Interviewer: How does a binder grip a site made largely of loop, where greasy side chains sit among polar groups and exposed backbone? That is the problem posed by this bacterial HhH-GPD domain-containing protein.

The target is: MWIPPKSPYDLLQERYWPNDWKILIVCLMLNQTSRKQVEPMIERFFDKWPTASDAAFADEEEMREVVKSLGMYNRRVKTIKNMSNQYLSGFENAKELYGCGKYADDAYRIFMKGDWQDVEPNDQALNKYHDWLKEENNVSV

The starting minibinder is: SDTLDLEGYTEAEQAKIVGNEIMAIAKEVDIDEQQVRDYLEGMPLDERKIFYKMMMKERRKVLRERAAAGQ

Structure prediction before any mutation:
């Protein structure tokens, strides 16, 4: 069983493990934004839409208002709803999901699948976690 | 079903009950108890329920493997 270790960096994805849908939503929200922008609104988002089903069937105007502070909110609402619908149908790799590319796939592999050794993140925060994880495993050898 | 009977408890009480069951499984199947405890710290009830389902799946796997090995 894979349990991703908690790091000194306290990545936002660490906070929502083992909820894979919430980790994927966090990845979508962090696209072209910063943690400082996402952190104040993400709990309000999950309070309104705690599951993939809730998000998939959400009222678009209501969701737009919650994500508006991140910019590109029409695109974000479409992406969130499409990803959540596909999540409910099942998937093997996060890259299959609407709006999920390398960043979301890297996060999913590291935090959910546990096959992190073959992951090479481009994202700064994810790369810090990955480098720290590599050092932790070298010390335990 | 692998569900716990949580009816009649507050959300805080349910989180504690679920957390205690997760810790009991971790000890039974030799998962690092400190790592599990670190995650349970501050974990909301909904996430604890997901964790519990994962722990029950692992428990069934380990018990099956032990039975096959004659332990």

Designer: It starts with two helices against the site. Binder helix 2 meets target Ile3, Pro4, Lys6 and Trp17, while helix 3 covers target Met1, Trp17, Pro18, Asn19 and Lys22. All structures and binding effects here are predictions from modelled interfaces, not measurements.

Interviewer: What happens with Y39Q and M55I?

Designer: The pair is predicted to be beneficial and is carried forward. On helix 2, Gln39 keeps the tyrosine's hydrogen bond to the target's Pro4 backbone and still touches Lys6 and Trp17, but loses Ile3. On helix 3, Ile55 meets target Met1 as methionine did. Binder Met43 gains contact with Trp17, while Gln35 loses its bond to Ile3. These trades don't clearly explain the gain.

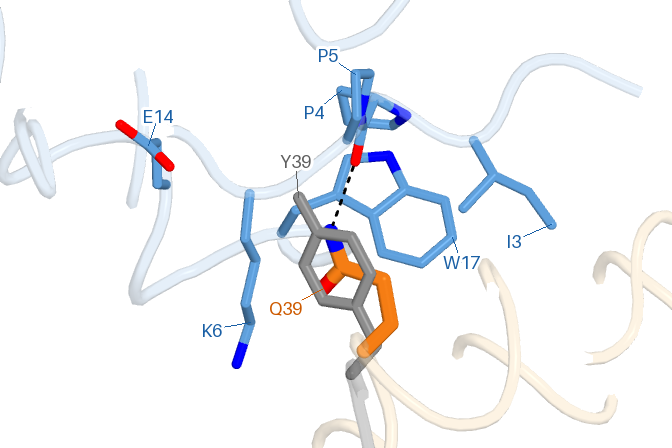
Y39Q near target Ile3, Pro4, Lys6 and Trp17, with the old side chain gray, the new one orange and target residues blue. Each close-up shows one of several predicted models, with close polar atoms joined by dashes; the text counts only contacts that most of the models share.

Interviewer: And Q35N with F51A?

Designer: That variant comes out behind in the prediction. Asn35 bonds to the target's Ile3 backbone, but on helix 3, Ala51 only grazes target Met1 and Pro18, where phenylalanine lay against Met1 and Trp17. Losing the ring probably leaves a hydrophobic gap.

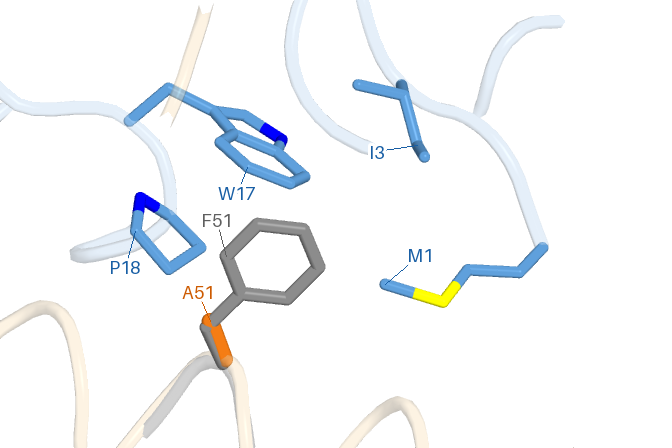
F51A beside target Met1, Ile3, Trp17 and Pro18.

Interviewer: What about I31M and E58L?

Designer: The modelled interaction gets weaker. In a binder loop, Ile31 rests on target Met1, whereas the more flexible Met31 just brushes Met1 and Ile3. Leu58, on helix 3, keeps glutamate's contact with Met1. Binder Gln35 and Gln39 gain contacts with Ile3, apparently without compensating.

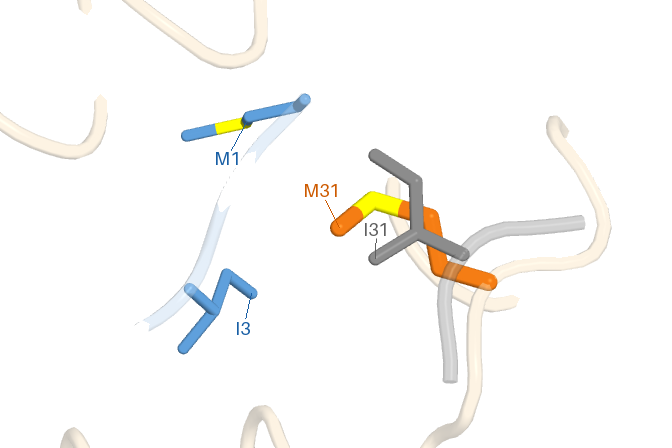
I31M beside target Met1 and Ile3.

Interviewer: Suppose helix 2 takes two aromatics, D38Y and Q39F?

Designer: Predicted affinity is lower. Tyr38 leans on target Lys6, replacing a backbone hydrogen bond. Phe39 touches target Ile3, Pro4, Lys6 and Trp17, but its side chain cannot bond to Pro4 as glutamine does. Binder Gln35 regains its Ile3 bond and Met43 leaves Trp17. The added packing may not repay the lost polar contacts.

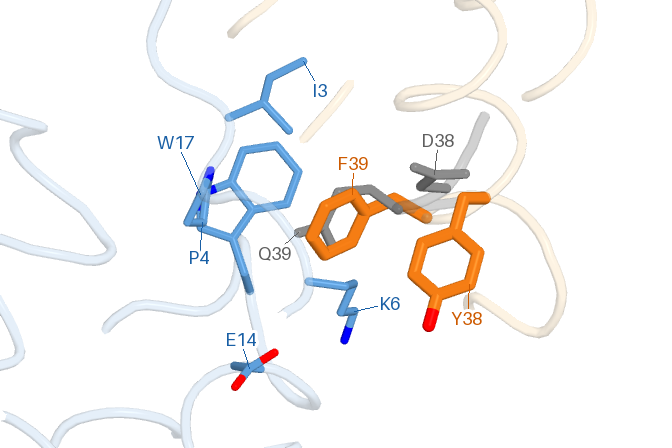
Q39F and D38Y with target Ile3, Pro4, Lys6 and Trp17.

Interviewer: How do I31W and E58D fare?

Designer: They give a predicted loss. Trp31 reaches target Ile3 as well as Met1, Asp58 adds a hydrogen bond to the Met1 backbone, and binder Gln35 bonds to Ile3. The contacts look richer, so they don't account for the result.

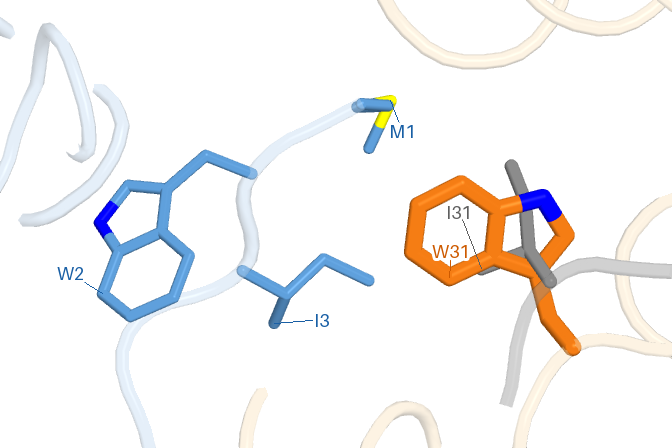
I31W near target Met1, Trp2 and Ile3.

Interviewer: What do E47R and M54H do on helix 3?

Designer: They are predicted to be deleterious. Glu47 touches target Pro18, hydrogen-bonds to Asn19 and forms a salt bridge with Lys22. Arg47 swaps all that for bonds to the Arg15 and Trp17 backbone, bringing positive charge near the lysine. His54 keeps target Pro18 but loses Met1, and binder Met43 leaves Pro18. Either edit could be responsible.

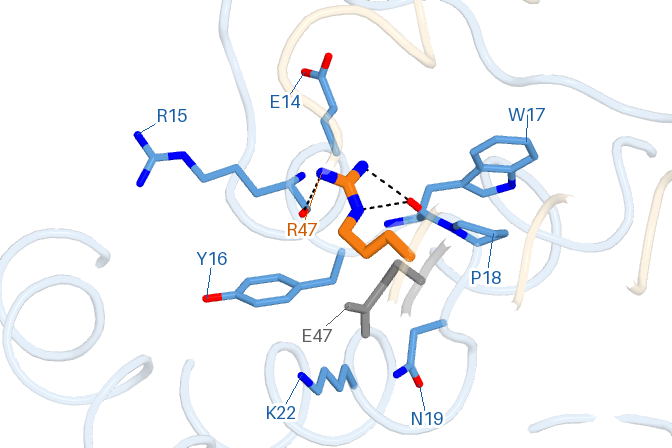
E47R among target Arg15, Trp17, Pro18, Asn19 and Lys22.

Interviewer: And Q35N together with M54N?

Designer: That is a large predicted loss, with no reliable pose from which to read new contacts. In the best design so far, Gln35 hardly reaches the target, while Met54 lies against its Met1 and Pro18. A short polar asparagine plausibly suits that greasy spot poorly.

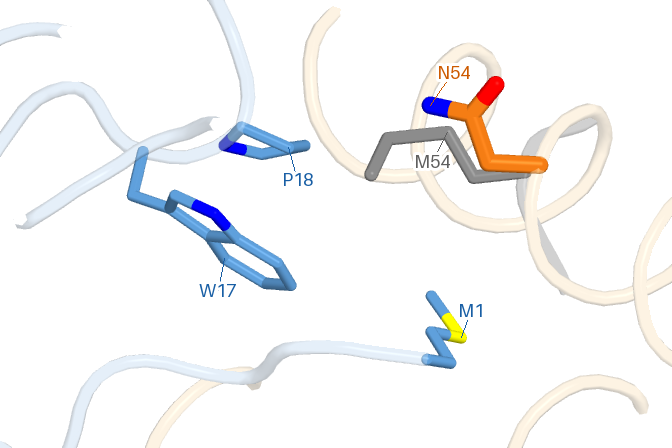
M54N laid onto the earlier design's pose, near target Met1, Trp17 and Pro18.

Interviewer: What about D38E and E41G?

Designer: They are predicted to be neutral and are not kept. Glu38 loses aspartate's backbone hydrogen bond with target Lys6, loop position 41 skims Lys6 either way, and binder Gln39 picks up Ile3. That bond to Lys6 seems dispensable.

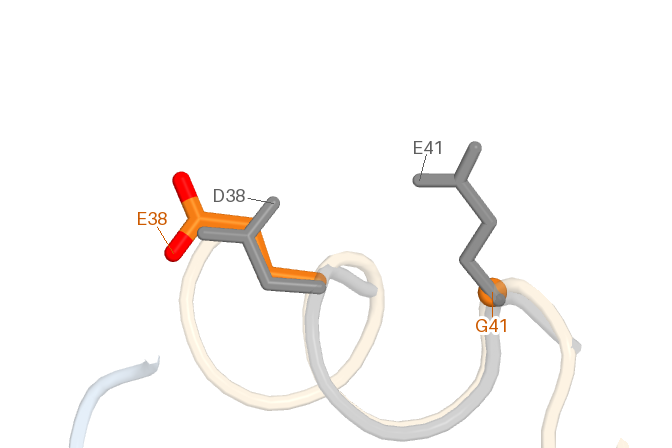
D38E and E41G, with no target residue close enough to be drawn.

Interviewer: What comes of Q35R and M43S?

Designer: Predicted affinity is higher, and both edits stay. Where glutamine only grazed target Ile3, Arg35 bonds to its backbone and lies along Ile3 and Pro5. Arginine's long carbon chain and polar tip may suit this mixed surface. In the binder's loop, Ser43 gives up methionine's contacts with target Trp17 and Pro18. Neither edit's share can be separated.

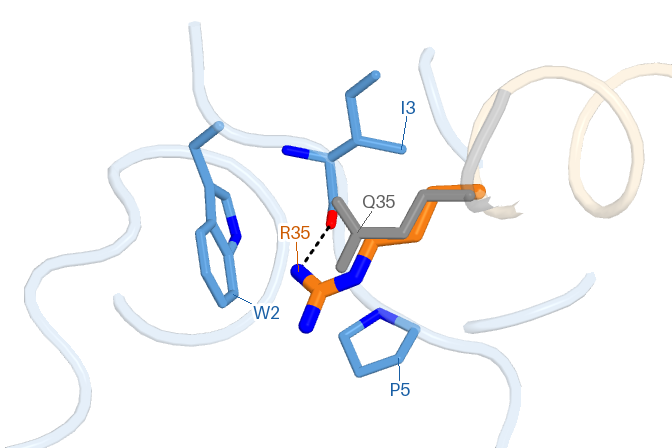
Q35R beside target Trp2, Ile3 and Pro5.

Interviewer: How about M54Y and I55L?

Designer: The modelled interaction gets much weaker, and no dependable pose emerges. Binder Met54 had nestled against target Met1, Trp17 and Pro18, with Ile55 also on Met1. A rigid tyrosine may not fit where methionine can bend, though leucine could contribute.

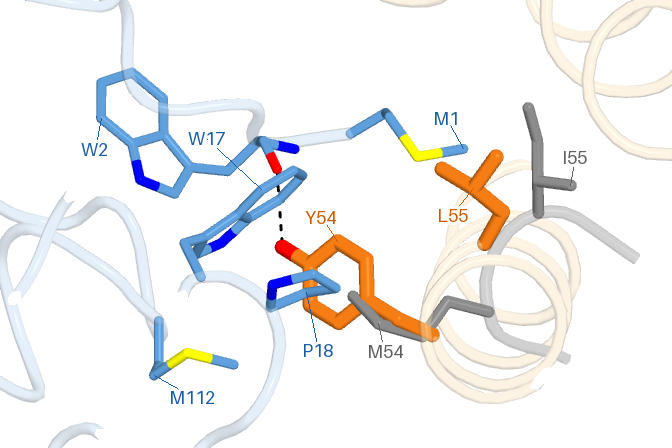
M54Y and I55L with target Met1, Trp2, Trp17 and Pro18.

Interviewer: And I31L with E47M?

Designer: Predicted affinity is about unchanged, so the best design so far stands. Leu31 settles on target Met1, which isoleucine now only skims. Met47 touches target Tyr16, Pro18 and Asn19 but loses glutamate's hydrogen bond and salt bridge. Binder Asp46 takes over the pairing with Lys22, which may offset that, while Phe51 leaves Pro18.

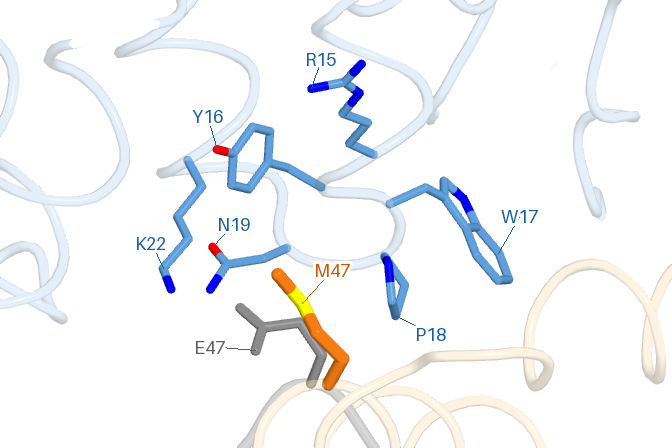
E47M near target Tyr16, Pro18, Asn19 and Lys22.

Interviewer: What about E47H and A67R?

Designer: This variant comes out ahead in the prediction and is carried forward. His47 gives up target Asn19 and Lys22 and rests on Tyr16 and Pro18, plausible partners for a flat ring. Binder Asp46 again pairs with Lys22, and Phe51 trades Pro18 for Ile3. Position 67, farther along helix 3, has no lasting target contact before or after, but an indirect effect remains possible.

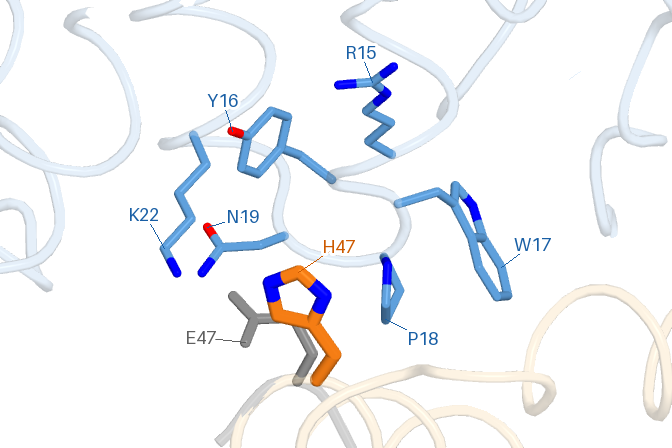
E47H near target Tyr16, Pro18, Asn19 and Lys22.

Interviewer: How do F51L and E58P compare?

Designer: Predicted affinity is lower. Phe51 spans target Met1, Ile3 and Trp17, while Leu51 reaches only Trp17, echoing the loss of coverage with alanine. Pro58 still touches Met1, but proline lacks a backbone amide hydrogen and may disturb helix 3.

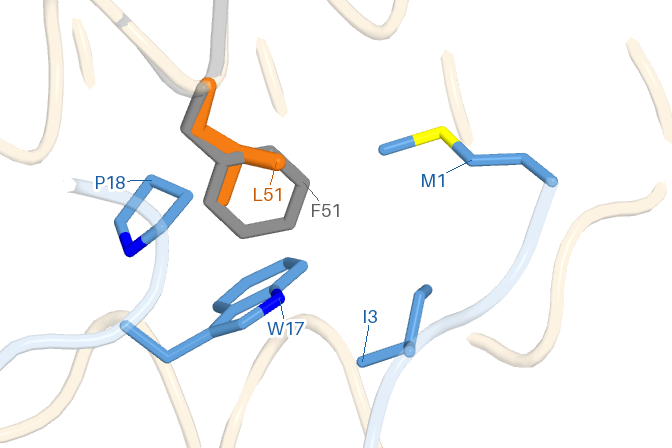
F51L beside target Met1, Ile3, Trp17 and Pro18.

Interviewer: And R35N with Q39E?

Designer: They are predicted to be strongly deleterious, leaving no trustworthy pose. Binder Arg35 and Gln39 had bonded to the target backbone at Ile3 and Pro4. Asparagine has less reach than arginine, and glutamate cannot normally donate a hydrogen bond, so both attachments may suffer.

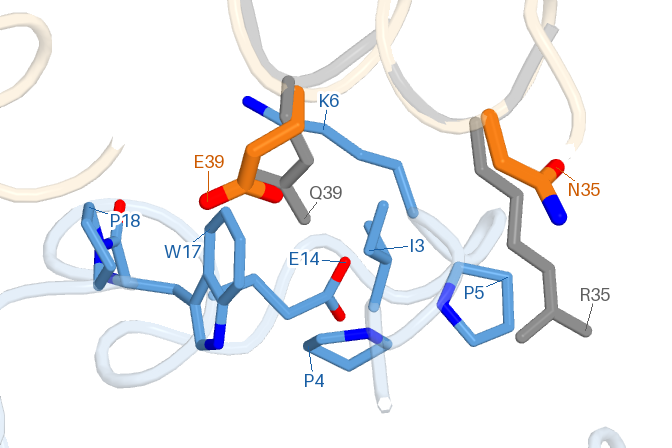
Q39E and R35N laid onto the earlier design's pose, near target Ile3, Pro4, Pro5 and Trp17.

Interviewer: What happens with R35W and E58L?

Designer: The pair falls far behind in the prediction, and the pose is too uncertain to interpret. Bulky tryptophan may be unable to follow arginine along target Ile3 and Pro5. Leucine replaces the glutamate beside target Met1, as in an earlier losing variant, so it may share the blame.

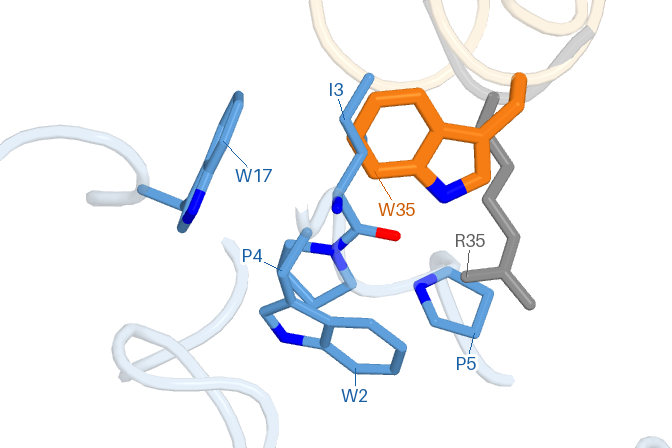
R35W laid onto the earlier design's pose, near target Trp2, Ile3 and Pro5.

Interviewer: What about R35Q and Q39T?

Designer: The result is a predicted loss. Gln35 keeps the bond to target Ile3 but misses Pro5. Thr39 touches target Ile3 and Trp17 without bonding to the Pro4 backbone. Both shorter side chains seem to lack the necessary reach.

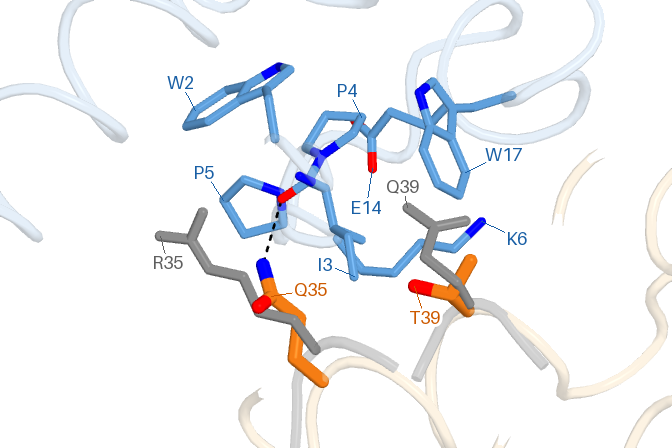
Q39T and R35Q with target Ile3, Pro4, Pro5 and Trp17.

Interviewer: Which design is best overall?

Designer: The one carrying Q35R, Y39Q, M43S, E47H, M55I and A67R. It comes out far ahead of the start in the prediction, with a confidently modelled interface.

Its sequence is: SDTLDLEGYTEAEQAKIVGNEIMAIAKEVDIDEQRVRDQLEGSPLDHRKIFYKMIMKERRKVLRERRAAGQ

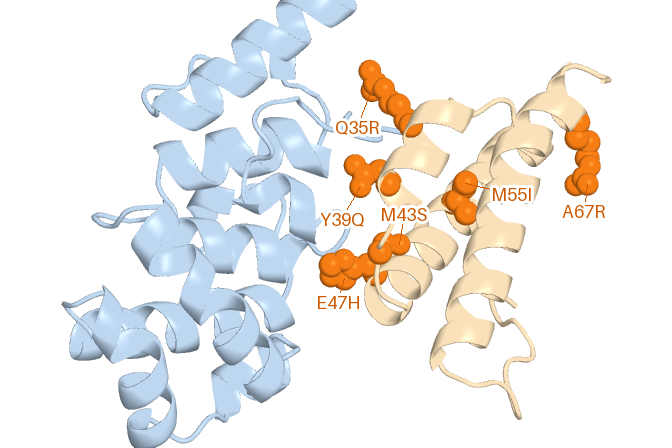
The whole final complex, with the target pale blue, the binder pale orange and side chains that differ from the start as orange spheres.

Interviewer: So what does this target want from a binder?

Designer: The predictions favor long hydrogen-bond donors on helix 2, with Arg35 and Gln39 reaching the target backbone at Ile3 and Pro4. On helix 3, they favor aromatic Phe51 and flexible Met54 over target Met1 and Trp17, with Ile55 and Glu58 also against Met1, and Ile50 on Pro18 and Asn19. Binder His47 covers target Tyr16 and Pro18, while Asp46 supplies an acid for Lys22.

Because the edits come in pairs, individual preferences are inferences. Still, the predictions argue against shrinking binder position 51, putting polar or aromatic residues at 54, replacing Gln39 with phenylalanine, glutamate or threonine, or exchanging Arg35 for something shorter or bulkier.